# Nanobody edits against a putative Arabidopsis thioredoxin

A tryptophan just ahead of the CGPC motif is the landmark of this site on the target, putative thioredoxin 109829-109566 from Arabidopsis. All structures and binding effects here are computed and would need testing at the bench.

Target sequence: MFPVMVMFTARWCGPCRDMIPILNKMDSEYKNEFKFYTVNFDTEIRFTERFDISYLPTTLVFKGGEQMAKVTGADPKKLRELVKKYI

Starting nanobody: QVKLEESGGGLVQAGRSLRLSCAASEHLSSFATVGWFRQAPGKERESVAVIYGIDGDTSYADSVKGRFTISRDNAKKTLYLQMNSLKPEDTAVYYCAAVSKGGRVKRSWGQGTQVTVSS

Computed backbone of the complex, before any changes:
Amino acid sequence: MFPVMVMFTARWCGPCRDMIPILNKMDSEYKNEFKFYTVNFDTEIRFTERFDISYLPTTLVFKGGEQMAKVTGADPKKLRELVKKYI
Amino acid sequence: QVKLEESGGGLVQAGRSLRLSCAASEHLSSFATVGWFRQAPGKERESVAVIYGIDGDTSYADSVKGRFTISRDNAKKTLYLQMNSLKPEDTAVYYCAAVSKGGRVKRSWGQGTQVTVSS
């Protein structure tokens, strides 16, 4: 199972929208090494309640089913560092 | 603290209608989103319908499209869910929710109202 990055987003969240093209680029660059997903804060309440999301965007990194990192805010540099760290 | 109180639930025959109300402690336009969710026995809570504060646009679960209508009355601080053509599958506890986006993002929930649809 590849490492996974999950970003919690909402359509009213400006910084979230700014991060989408960056995530798409990383998804292309790390195809077959890392998986990237977004979760809609307003509708996917199972995940937002489970992971105690109180800032948007918030990004979680999982490897082997274990949560390895949590990043609050739009921080492309940190996200790229985490991808390189957990590949 | 945002307070939300649902009402209008009950026992209703399949094919009939109910309207749920949610009284809020604040004007609904001040929230990032307001919406209705439901939880059937043995299942996880799921989204039913949402109104976005930024543009007033709405979003519905596929299972309720064409049958349910979400609306709000800002003057009365009340959110509504009109439920037409009810089915036994719609049986659940229905919850009102509102998302605040001050310094932190927070979702507030009502206590829930039971809707039971008999065949």

Numbering is sequential along each chain and follows no antibody scheme. The binder's CDR1 and CDR3 meet the tryptophan, target W12, while CDR2 faces target R11 and the framework covers target I45. Each mutant is built on, and compared with, the best design so far.

## T33S

Binder T33 in CDR1 rests against target D42 and hydrogen-bonds to it. The model says T33S strengthens the interface, and the edit is carried forward. Serine keeps the bond without the packing, which suggests that the hydroxyl matters more than the methyl.

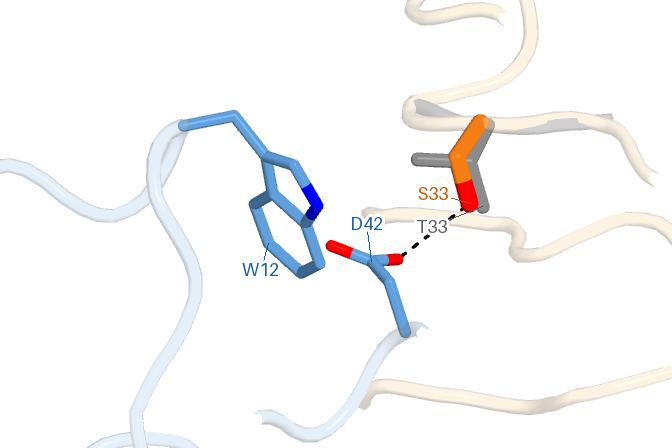
T33S beside target W12 and D42, with the old side chain gray, the new one orange and target residues blue. In every panel, a dashed line is a polar contact in that particular model; the text goes by what most predictions agree on, which may be fewer bonds.

## I54Y

Binder I54 in CDR2 only grazes target W12. Placed in the best design so far, I54Y leaves predicted binding about where it was and is not kept. Tyrosine lies against target W12 and hydrogen-bonds to R11, yet these contacts bring no clear benefit.

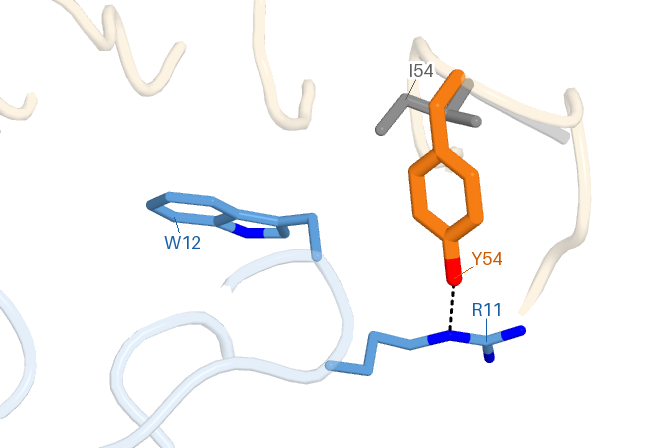
I54Y beside target R11 and W12.

## R107F

Binder R107 in CDR3 lies across target F41 and I45, hydrogen-bonding to the F41 backbone and T48. Introduced into the binder, R107F lowers the predicted affinity. The ring contacts target F41, D42 and I45 but cannot replace the hydrogen bonds, a likely cause of the loss.

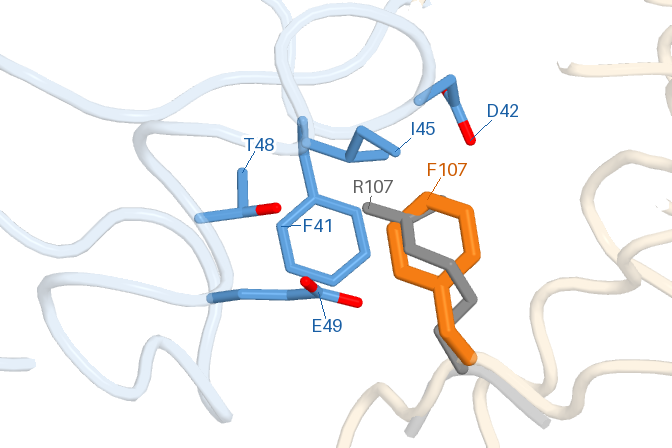
R107F among target F41, D42, I45, T48 and E49.

## D57S

Binder D57 in CDR2 forms a salt bridge with target R11. With D57S, modelled binding roughly stays put, and aspartate is retained. Serine hydrogen-bonds to target R11, perhaps compensating, although binder D55 loses its own bridge and binder R104 its bond to target S54.

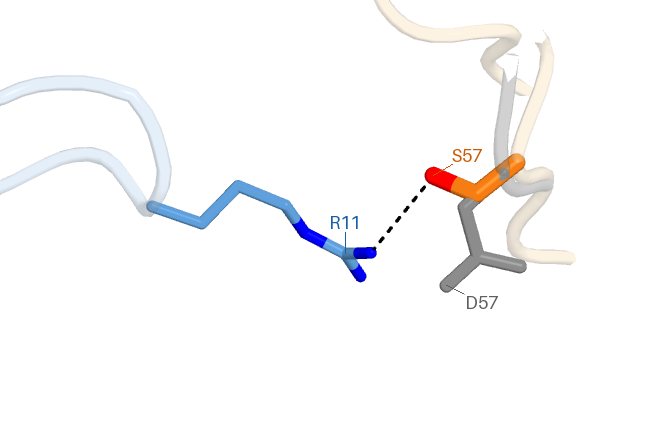
D57S beside target R11.

## I54W+K101Y+R104Y+R107T

Binder I54 brushes target W12, binder K101 leans on it, and binder R104 and R107 hydrogen-bond to target S54 and to F41 and T48, respectively. This mutant's predicted interaction loses much strength against the best design so far. The new tyrosines contact target W12 and Y55, but the tryptophan finds no steady partner and threonine hardly reaches target F41. Losing binder R107 probably contributes.

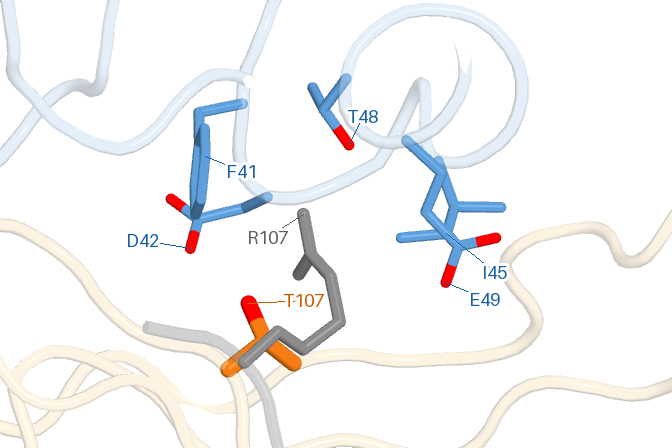
R107T among target F41, I45 and T48.

## S33T+V50Y+Y52N+D55W

Binder S33 bonds to target D42, and binder V50 skims D42 and T43. Binder Y52 covers target R11, W12 and D42, while binder D55 pairs with R11. The computed verdict is a large loss. The new tyrosine meets target D42 and T43 and the tryptophan meets R11 and R17, but asparagine makes little contact. Added bulk apparently cannot offset the lost contacts and the return to threonine.

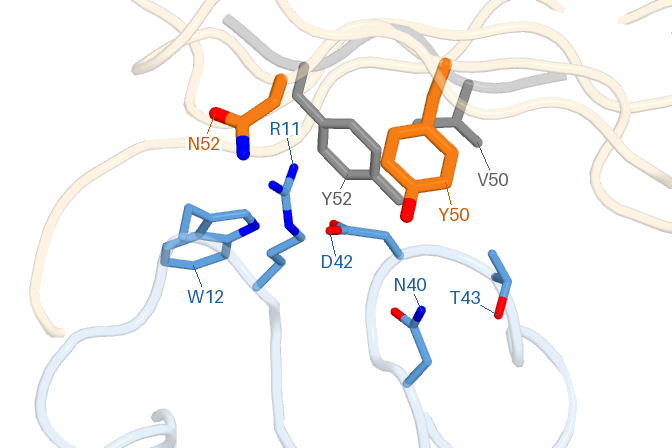
Y52N and V50Y near target R11, W12, D42 and T43.

## S33Y+V50H+Y52K+V105L

Binder S33, V50 and Y52 sit around target D42. Binder V105 in CDR3 nestles against target W12, F41 and L56 and pairs its backbone with that of S54. The model says these edits greatly weaken the interface. It finds no reliable placement for the binder, so contacts cannot explain the loss.

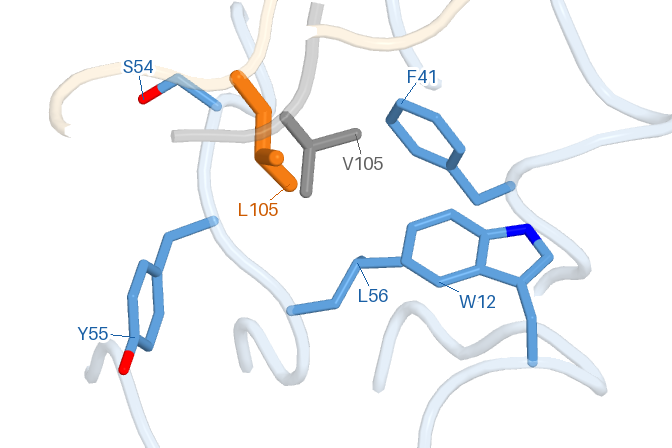
V105L with target W12, F41, S54, Y55 and L56.

## A32V+G103L+V105L+R107L

Binder A32 and V105 contact target W12, binder G103 skims target Y55, and binder R107 bonds to target F41 and T48. Together, these edits shift predicted binding sharply for the worse. Binder V32 and L105 keep the old contacts, L103 has no steady partner, and L107 meets target I45 and E49 without hydrogen bonds. Those missing bonds may matter, as may binder V99 and K101 leaving target W12.

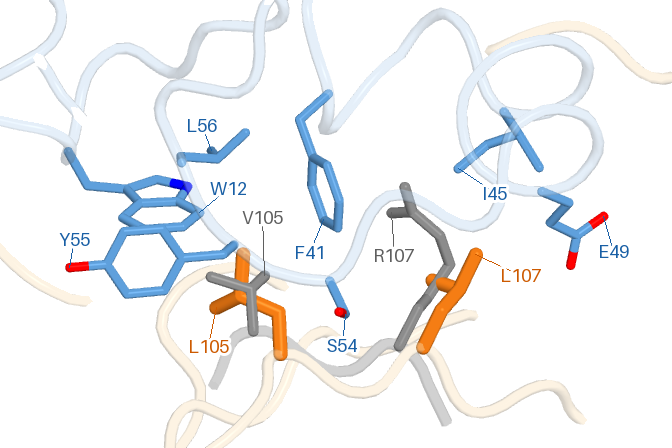
V105L and R107L near target W12, F41, I45 and S54.

## A32V+S33N+V50T+D55E

Binder A32 touches target W12, binder S33 and V50 face target D42, and binder D55 pairs with target R11. Introduced together, the edits badly compromise expected affinity. Valine still touches target W12 and asparagine bonds to D42, but threonine and glutamate make no lasting contact. A looser hold on target R11 is one plausible cause.

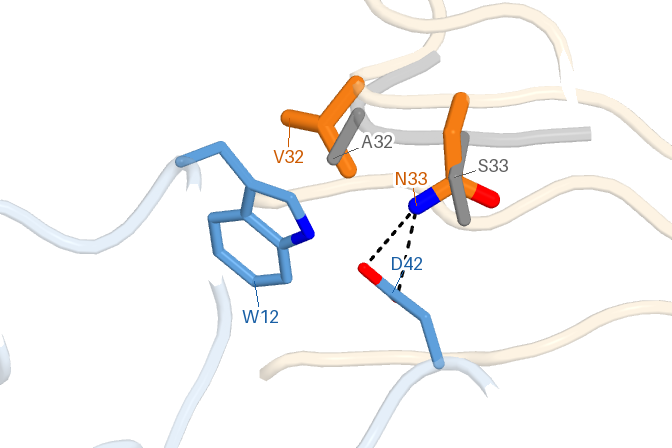
S33N and A32V beside target W12 and D42.

## Y52Q

Binder Y52 in CDR2 spans target R11, W12 and D42. With Y52Q, predicted binding hardly moves, and the edit is not kept. Glutamine touches only target R11, and binder D55 loses its salt bridge. The aromatic ring therefore seems dispensable.

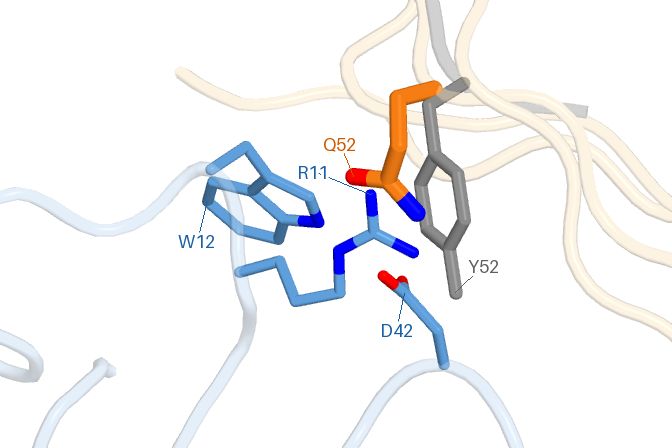
Y52Q beside target R11, W12 and D42.

## Y52D+D55S+S59R+R107W

Binder Y52 and D55 engage target R11, binder S59 grazes target T43, and binder R107 bonds to target F41 and T48. The mutant's modelled interaction is far weaker than that of the best design so far. Aspartate now lies near target D42 and the new arginine near target R11, both likely repulsive. Tryptophan supplies packing without the hydrogen bonds, and serine has no steady contact.

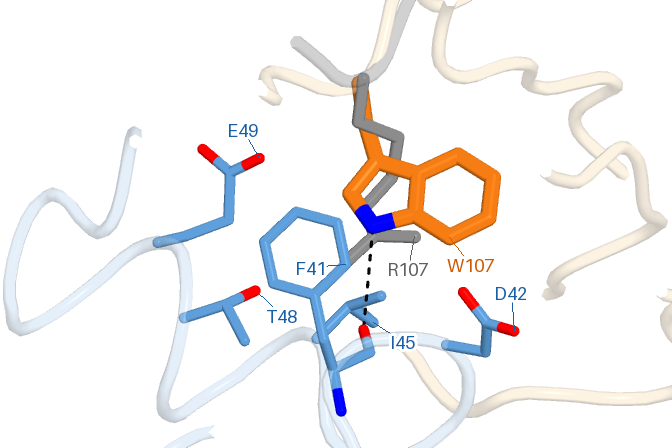
R107W among target F41, D42, I45 and T48.

## R107A

Binder R107 offers both a long stem against target F41 and I45 and a hydrogen-bonding tip. The computed verdict on R107A is a large loss. Alanine touches only target I45, which binder R45 now leaves. Since phenylalanine costs less, both the packing and the bonds of arginine probably count.

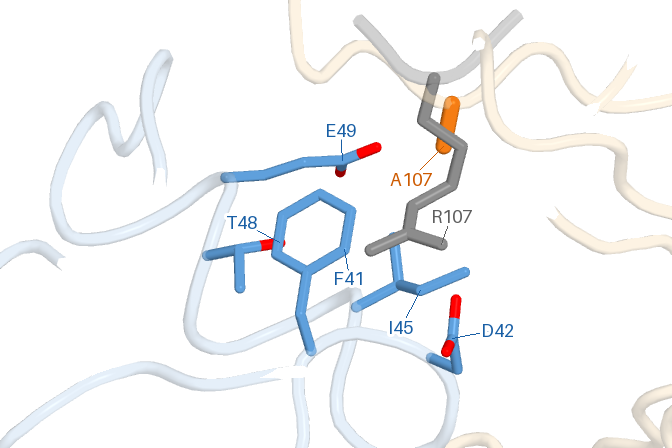
R107A among target F41, I45 and T48.

## S33T+G53W+I54E+V99A

Binder S33 bonds to target D42, while binder G53 and I54 make little or no contact. Binder V99 in CDR3 sits against target W12 and F41. The model says this combination weakens the interface severely. Neither tryptophan nor glutamate settles on the target, and alanine scarcely reaches target F41 and D42. Lost hydrophobic packing may outweigh a new backbone bond between binder G103 and target L56.

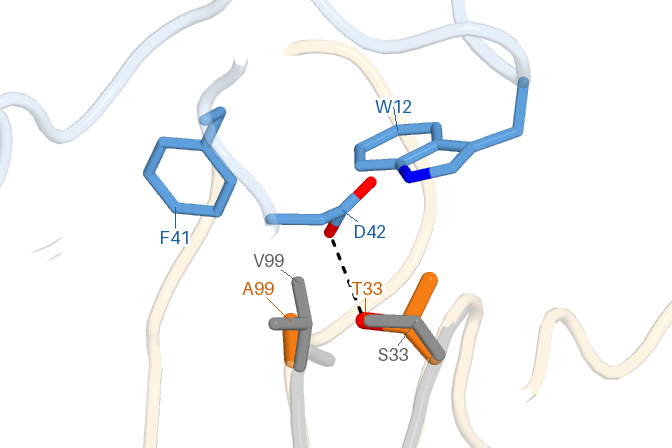
V99A and S33T near target W12, F41 and D42.

## Y52D+D57K+S59T+V99F

Binder Y52 and D57 contact target R11, binder S59 skims target T43, and binder V99 meets target W12 and F41. Placed in the best design so far, these edits shift predicted binding steeply downward. The new aspartate pairs with target R11, but lysine puts a like charge beside it. Phenylalanine contacts target D42 instead of the aromatic pair. Either of the last two changes could contribute.

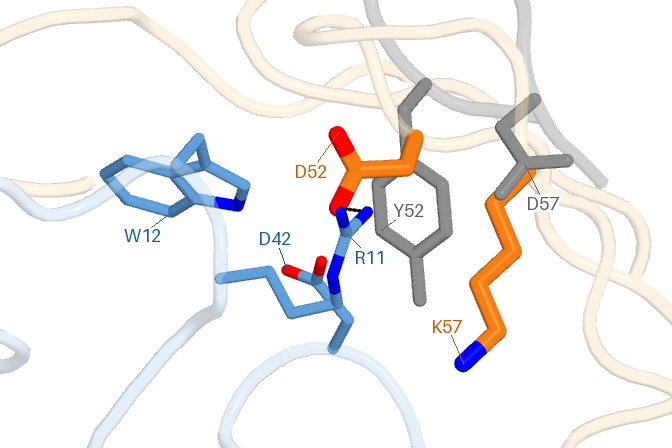
Y52D and D57K near target R11, W12 and D42.

## Y52R+D57L+V99I+R104K

Binder Y52 and D57 flank target R11, binder V99 touches target W12 and F41, and binder R104 bonds to target S54. These edits give a much poorer computed affinity. Isoleucine preserves the aromatic contacts, but lysine rests on target Y55 without the S54 bond, and the salt bridges to target R11 vanish. A more positive CDR2 probably suits that arginine poorly.

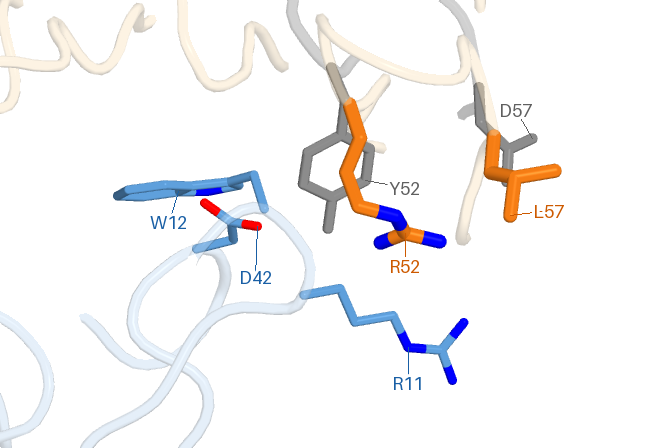
Y52R and D57L near target R11, W12 and D42.

## Y52S+I54Y+K101A+G103V

Binder Y52 covers target R11, W12 and D42. Binder K101 and, faintly, I54 touch target W12, while binder G103 brushes target Y55. Predicted binding goes up, and all four edits are carried forward.

The new tyrosine spreads over target R11, W12 and R17, serine stays against R11, alanine keeps W12, and valine only grazes Y55. Binder V50 also gains contact with target D42. Since I54Y alone is neutral, the smaller residue at binder position 52 may help the tyrosine settle, but no mutant isolates this effect.

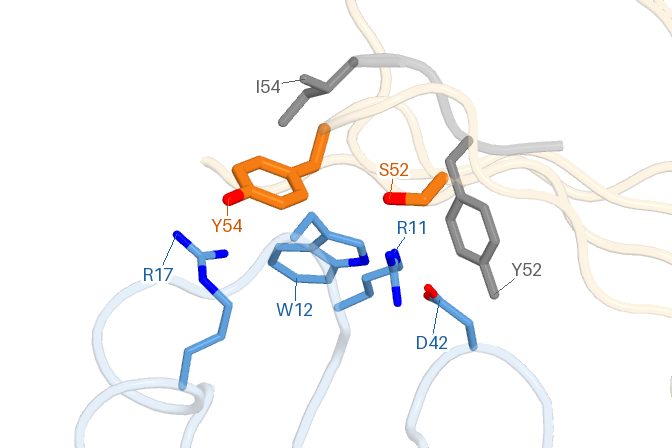
Y52S and I54Y near target R11, W12, R17 and D42.

## V99W

Binder V99 still sits against target W12 and F41. The V99W mutant's predicted interaction loses a great deal of strength. Tryptophan touches target W12 and hydrogen-bonds to D42 but gives up F41, while binder V50 and V105 lose contact with target D42 and Y55, respectively. The ring is probably too large for this space.

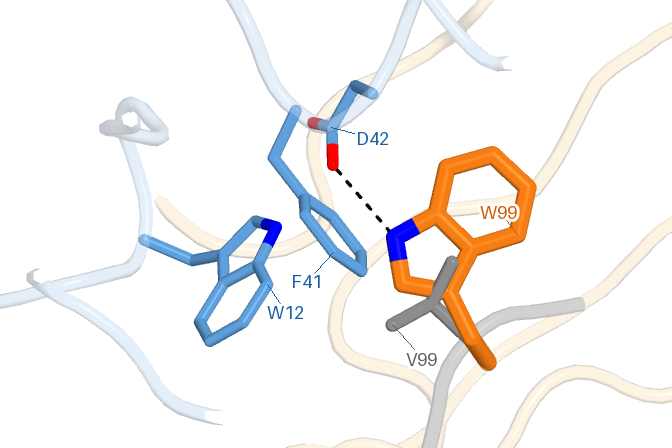
V99W among target W12, F41 and D42.

## T33S+Y52S+I54Y+K101A+G103V

The best design overall carries these five edits and is predicted to bind better than the starting nanobody, with a confidently modelled interface.

Final sequence: QVKLEESGGGLVQAGRSLRLSCAASEHLSSFASVGWFRQAPGKERESVAVISGYDGDTSYADSVKGRFTISRDNAKKTLYLQMNSLKPEDTAVYYCAAVSAGVRVKRSWGQGTQVTVSS

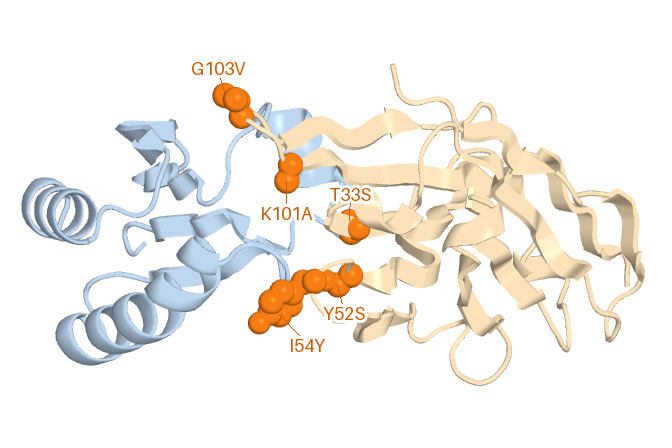
The final complex, with the target pale blue, the binder pale orange and side chains that differ from the start as orange spheres.

## What the predictions favor

The clearest preferences lie in CDR3. Binder position 107 favors arginine, which combines packing on target F41 and I45 with hydrogen bonds to the F41 backbone and T48. Compact valines at binder positions 99 and 105 cover target W12 and F41, although position 105 is never edited alone. Framework F37, R45 and W109 cover target I45, and binder E44 pairs with target R46, all untested by edits.

The predictions also favor a small hydroxyl side chain at binder position 33, facing target D42. Around target R11 they favor an acidic CDR2, though serine can replace binder D57. Tyrosine at binder position 54 appears in a gain only alongside S52, A101 and V103.

They argue against replacing binder R107 or putting a large ring at position 99 and, less directly, against like charges near target R11 or D42. Extra bulk or an extra contact does not by itself improve predicted binding.